An arginine on one helix of this target, an Hpt domain-containing protein from Catenulispora, offers its long, charged side chain beside a patch of valines, methionines and a tyrosine. The binder is a 78-residue miniprotein.

Target: MAREEPSEIGDEPVSRAHLSRMRAEVGDATLHRYAQAYLDLLPERLDRIGRAISAADAAEAERVIVDLQVSSRMLGTRRLAAALTELESSVHAGLLPSTVQFARVRTEARLVAEVVREAMDDGPRSHGPGP

Starting binder: SNLSPEEQKENLLDLINKAEQVVLAYEPKDEKQAKLKKEALKAIRKARKKVEKEGAAPHPDKIKAMLIKYAVEFVFSQ

A model of the two together, with the target as the first chain:
Amino acid sequence: MAREEPSEIGDEPVSRAHLSRMRAEVGDATLHRYAQAYLDLLPERLDRIGRAISAADAAEAERVIVDLQVSSRMLGTRRLAAALTELESSVHAGLLPSTVQFARVRTEARLVAEVVREAMDDGPRSHGPGP
Amino acid sequence: SNLSPEEQKENLLDLINKAEQVVLAYEPKDEKQAKLKKEALKAIRKARKKVEKEGAAPHPDKIKAMLIKYAVEFVFSQ
């Protein structure tokens, strides 16, 4: 029976155990490429969401939100995924998302980025050329 | 919290459906990317069929791993 850890869902932006299982499934090199691309694209994706919301461009907002949702769920980021789902629901219903909803998405995304970056630096194959 | 087997299946199908939406929206820049798009869609549809027919979802990690592999091919083939 698989263990269910309540703190992994509520307290962690991303489970390191989940990242380790994903590394086992796709290999270290593939996970690093994916994680690096995810981190590299994250600021622009957040900016695009913010701009789409400010312009009331619901179709663009939904498209980028869903793209980020999918990307984040593959890394096991339940808190960020939940924040994005709430934001997407407001956009889909034709409501203007509140500044609080988007601020939560930005906060959760920052925390996810911290955990993902640390996990990639701590891995056995995480040895860049150095400073 | 702890998801029932049916809730896990619904969650995984939601991910698969949204992943299909993302891949369908991707505009390939050349024939290599067009082929990758077709292959990704085929894999996604096969995964959905497996989840729907087998009663118990495949382990979510295996579906996510498949999606990661195609996402990397799309990103780094540019």

The binder's first helix meets that arginine, Arg73, and nearby Val66 and Val70. Its third helix lies across target Met22, Val26, Tyr34 and Met74. All structures and binding effects here are computed, not measured. Each step mutates the working design, the best so far.

## Step 1: Positions 18, 22 and 62

Lys18 to Leu, Val22 to Met and Lys62 to Arg give a large predicted loss. Originally, Lys18 hydrogen-bonds to target Gln69, Val22 rests against target Val66 and Asp67, and Lys62 pairs with target Glu25. The variant cannot be placed reliably, so its contacts are unknown.

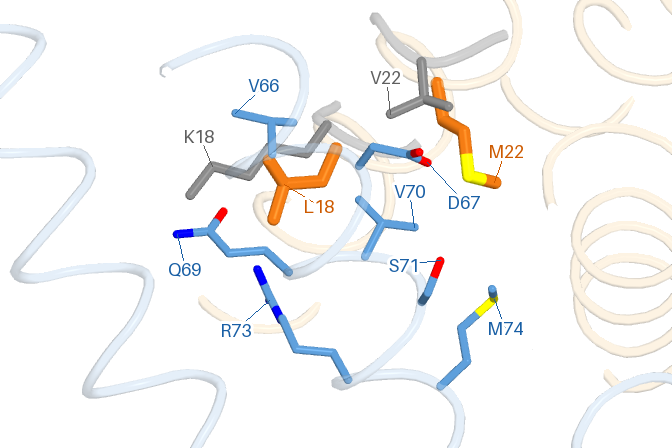
Lys18 to Leu and Val22 to Met, overlaid on the earlier pose near target Val66, Gln69 and Arg73, with old side chains gray, new ones orange and target residues blue. In every panel, a dashed line is a polar contact in that particular model; the text follows the consensus of the predictions, so the two can differ.

## Step 2: Position 26

Tyr26 to Lys is predicted to boost binding. The binder's loop tyrosine has no stable partner, whereas lysine forms a salt bridge with target Asp67, a plausible source of the gain. Lys26 joins the working design.

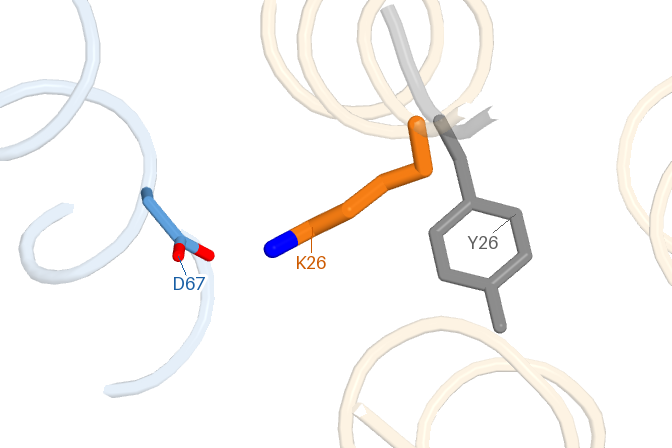
Tyr26 to Lys, with target Asp67.

## Step 3: Positions 7, 10 and 61

Glu7 to Met, Glu10 to Asp and Asp61 to Asn are disfavored by the calculation. Positions 7 and 10 stay out of contact. Asn61 still lies against target Arg21 and Met22, but without a charge it gives up the Arg21 salt bridge, the likeliest cost.

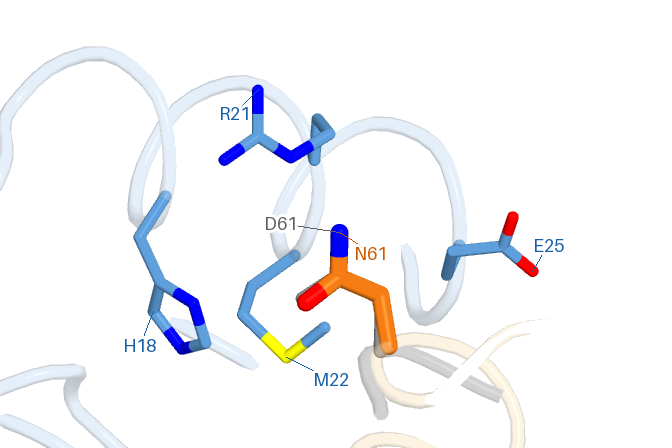
Asp61 to Asn, with target Arg21 and Met22.

## Step 4: Position 64

Lys64 to Glu is expected to reduce affinity sharply. In the third helix, the lysine lies along target Met22 and Met74 and hydrogen-bonds to the Arg73 backbone. Glutamate, shorter and unable to donate that bond, keeps only Met22. The binder's Lys26 also loses its salt bridge.

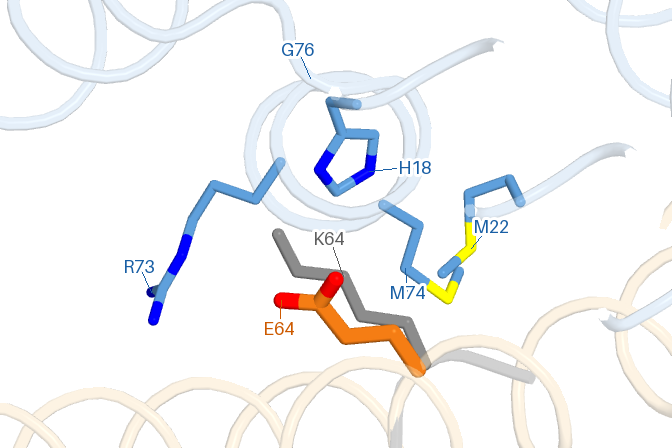
Lys64 to Glu, with target Met22, Arg73 and Met74.

## Step 5: Position 15

For Leu15 to Ile, the predicted effect is negative. This first-helix leucine contacts target Val70 and Arg73; isoleucine keeps Arg73 but trades Val70 for Met74. Both are equally large and greasy, so branching nearer the backbone probably spoils the fit.

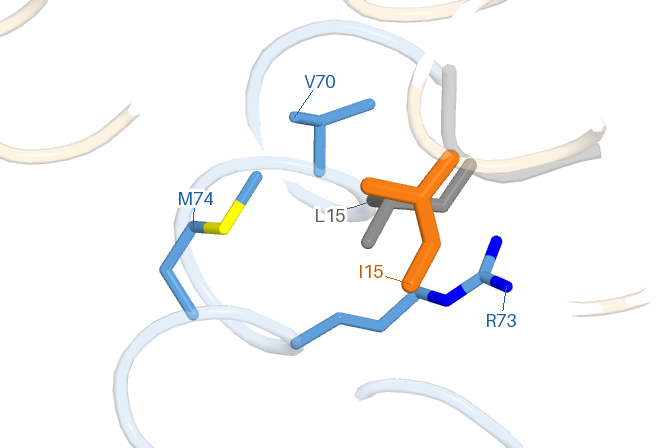
Leu15 to Ile, with target Val70, Arg73 and Met74.

## Step 6: Positions 7, 14 and 62

Glu7 to Tyr, Asp14 to Gln and Lys62 to Ser are predicted to diminish binding. Tyr7 merely grazes target Arg3. Gln14 drops the salt bridge to target Arg73, and Ser62 replaces the one to target Glu25 with a hydrogen bond. Either missing ion pair could be responsible.

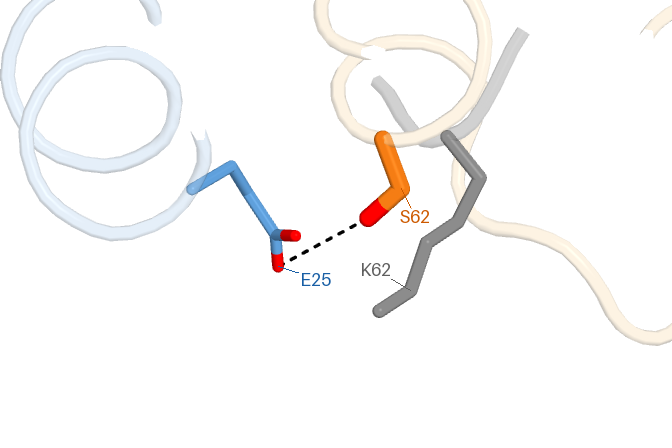
Lys62 to Ser, with target Glu25.

## Step 7: Position 68

Ile68 to Ala brings a predicted loss. From the third helix, isoleucine reaches target Met22, Val26, Tyr34 and Met74, while alanine reaches only Tyr34, presumably leaving the hydrophobic patch underfilled. The binder's Lys62 salt bridge also goes, though Asp61 gains a hydrogen bond to target His18.

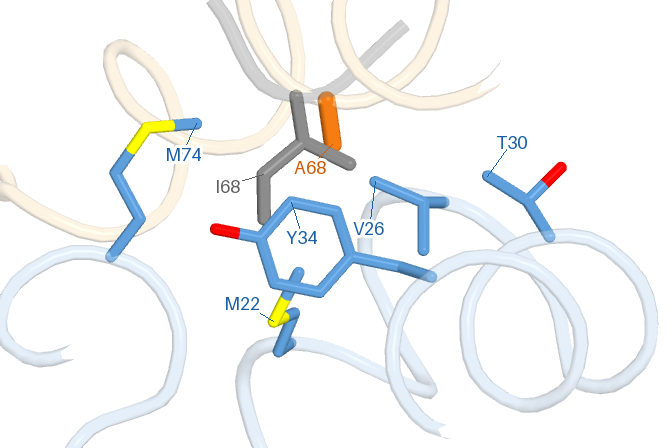
Ile68 to Ala, with target Met22, Val26, Tyr34 and Met74.

## Step 8: Position 76

Phe76 to Ser leaves predicted binding about the same, and Phe76 stays. The ring, near the binder's C-terminus, lies against target Tyr34, Ala37, Leu41, Arg45 and Ser71; serine only brushes Arg33. The contacts do not explain why losing so much packing matters so little.

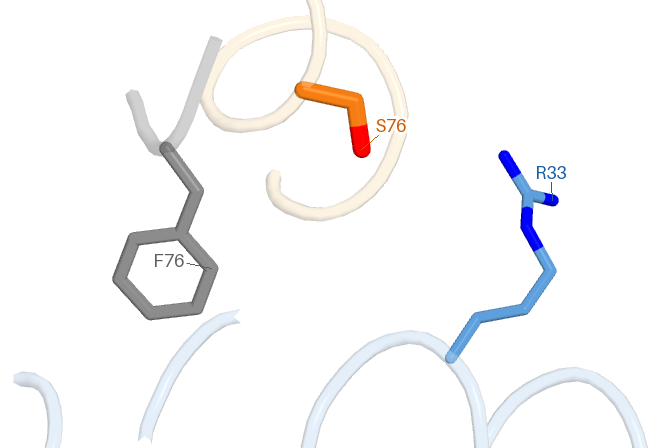
Phe76 to Ser near target Arg33, with the old binder overlaid on the new pose.

## Step 9: Positions 7, 19 and 71

With Glu7 to Asp, Ala19 to Val and Ala71 to Tyr, the calculation shows no clear preference, so none is kept. Asp7 has no partner. Outreaching the alanines, Val19 meets target Val70, and Tyr71 meets target Tyr34, Val70 and Ser71. But binder Val22 and Leu67 lose contact with target Asp67 and Met74 respectively, perhaps offsetting the added packing.

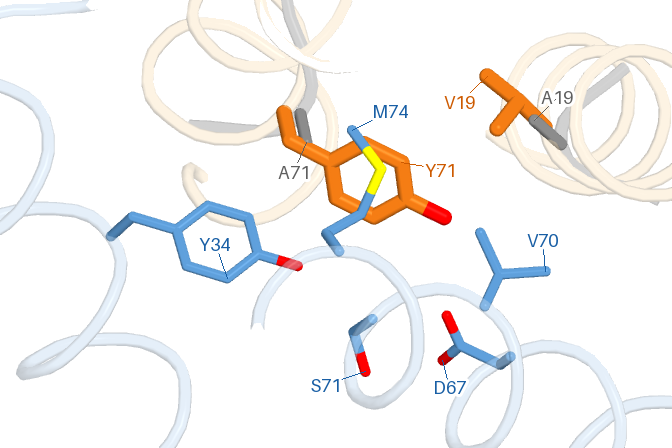
Ala71 to Tyr and Ala19 to Val, with target Tyr34, Val70 and Ser71.

## Step 10: Positions 11, 64 and 68

Asn11 to Asp, Lys64 to Arg and Ile68 to Gln are expected to reduce affinity. Asp11 turns a hydrogen bond with target Arg73 into a salt bridge. Arg64, however, leaves the target's methionines for His18 and approaches the like-charged Arg78. Gln68 hydrogen-bonds to the target's Met74 backbone, but loses Val26 and puts an amide in a greasy patch. Either of these two could outweigh the new bridge.

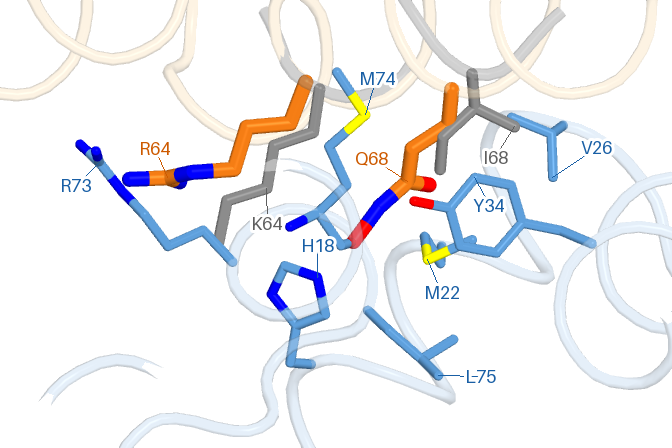
Ile68 to Gln and Lys64 to Arg, with target His18, Met22, Val26 and Met74.

## Step 11: Position 59

His59 to Asp is essentially neutral in the calculation and is not adopted. The binder's loop histidine has no lasting contact, and aspartate comes near the like-charged target Glu25, apparently at little cost.

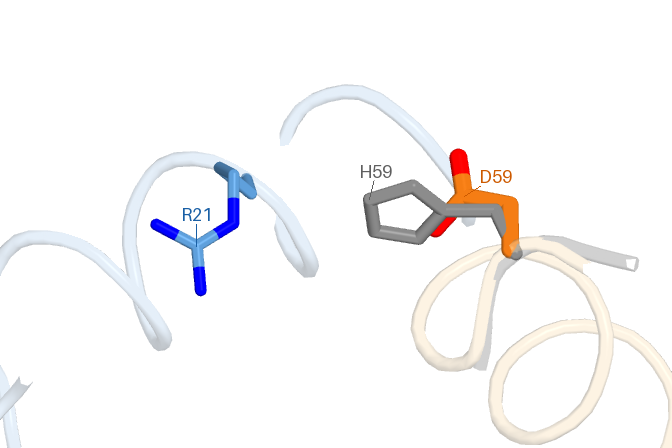
His59 to Asp, with target Arg21.

## Step 12: Positions 18, 64 and 75

Lys18 to Leu, Lys64 to Met and Val75 to Lys are strongly disfavored by the calculation. No trustworthy pose emerges. Val75 is peripheral, but Lys18 in the working design bonds to target Gln69 and Glu88, and Lys64 to the target's Arg73 backbone. Nonpolar side chains can supply none of these bonds, which may explain the result.

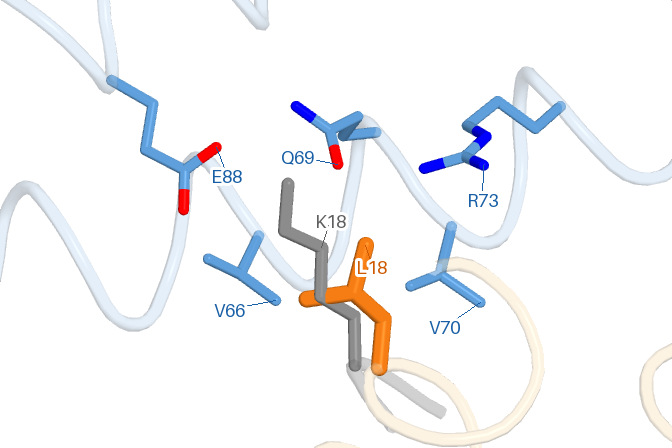
Lys18 to Leu, overlaid on the earlier pose near target Val66, Gln69 and Glu88.

## Step 13: Positions 18, 21 and 65

A large predicted loss follows Lys18 to Gln, Gln21 to Lys and Ala65 to Trp. Gln18 exchanges target Gln69 and Glu88 for Val70 and a hydrogen bond to Arg73, while position 21 loses its faint contacts. Trp65 spreads across the target from His18 to Val26, possibly crowding its neighbors: binder Lys62 loses target Glu25, and Lys64 loses target Met22. Every variant lacking Lys18 fares much worse, though none changes it alone.

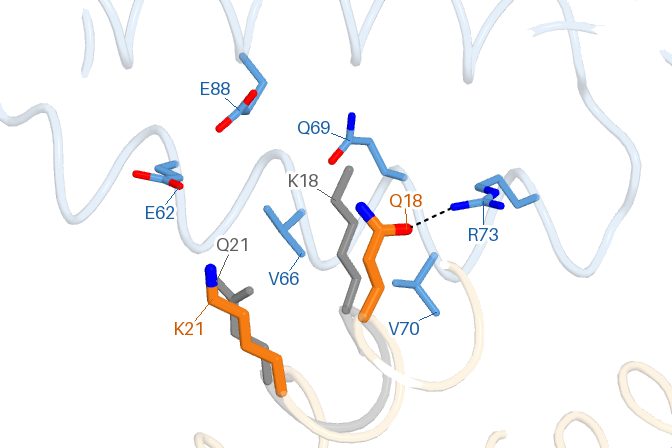
Lys18 to Gln and Gln21 to Lys, with target Gln69, Arg73 and Glu88.

## Step 14: Positions 70, 71 and 75

Tyr70 to Lys, Ala71 to Glu and Val75 to Gly are expected to enhance affinity, and all three enter the working design. Glu71 lies more fully against target Tyr34 than alanine does. Position 70 remains out of contact, Gly75 gives up glancing contacts with target Arg45 and Asp67, and binder Lys26 loses its salt bridge. These changes do not clearly explain the gain, and no single mutation can be credited.

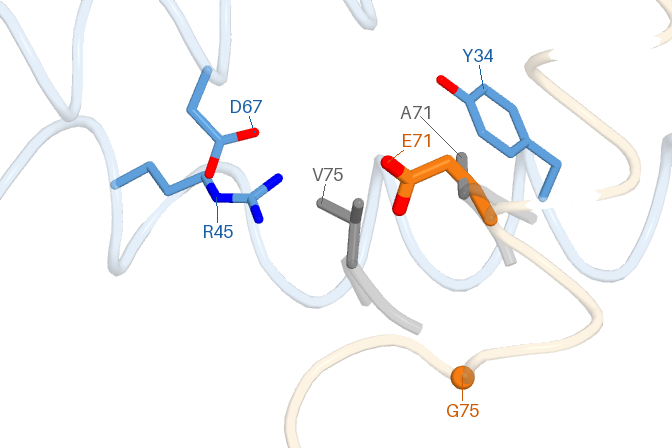
Ala71 to Glu and Val75 to Gly, with target Tyr34, Arg45 and Asp67.

## Step 15: Position 64

On this new background, Lys64 to Glu is predicted to diminish binding. The lysine now rests against target His18, Met22 and Met74. Glutamate keeps both methionines and hydrogen-bonds to His18, so lost packing is a poor explanation. The reversed charge may be the trouble.

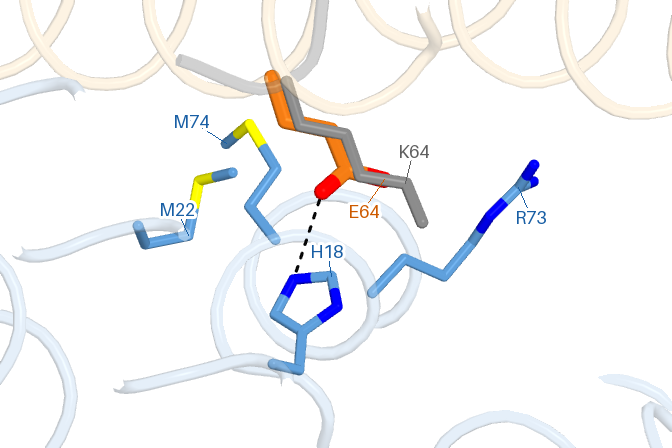
Lys64 to Glu, with target His18, Met22 and Met74.

## Step 16: Positions 11, 64 and 75

For Asn11 to Asp, Lys64 to Glu and Gly75 to Ile, the predicted effect is strongly negative. Asp11 again pairs with target Arg73, Ile75 skims target Arg45, and binder Lys26 regains its salt bridge. Glu64 bonds to target His18 but leaves both methionines. It probably contributes, given its cost alone, though the companion mutations may deepen the loss.

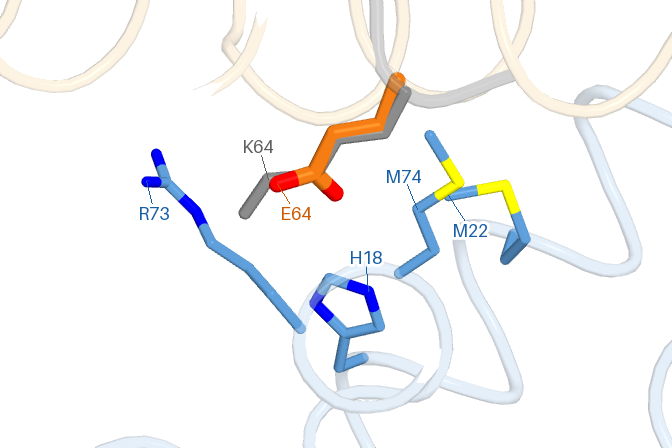
Lys64 to Glu, with target His18, Met22, Arg73 and Met74.

## What the target wants

The best design comes from step 14, carrying Lys26, Lys70, Glu71 and Gly75. It is predicted to bind better than the start, with a confidently modelled interface.

Final binder: SNLSPEEQKENLLDLINKAEQVVLAKEPKDEKQAKLKKEALKAIRKARKKVEKEGAAPHPDKIKAMLIKKEVEFGFSQ

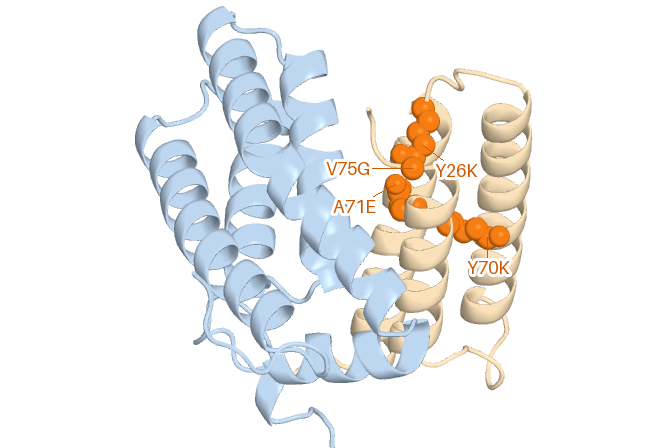
The final complex, with the target pale blue, the binder pale orange and side chains that differ from the start as orange spheres.

The predictions favor well-fitted hydrophobic side chains at the center: binder Leu15 against target Val70 and Arg73, and Ile68 in the patch of target Met22, Val26, Tyr34 and Met74. They also favor lysine at binder position 64, beside the target's methionines.

Around this core, results from combined mutations suggest keeping binder Lys18 for target Gln69 and Glu88, Asp14 for target Arg73, Asp61 for target Arg21, and Lys62 for target Glu25. Lysine is preferred over tyrosine at binder position 26, although its salt bridge is absent from the final model. Positions 59 and 76 tolerate the substitutions tried.

The calculations argue against an acid at binder position 64, a small side chain at 68 and isoleucine at 15, and less directly against removing the charges around the core. Added bulk or an extra salt bridge does not by itself assure a predicted gain.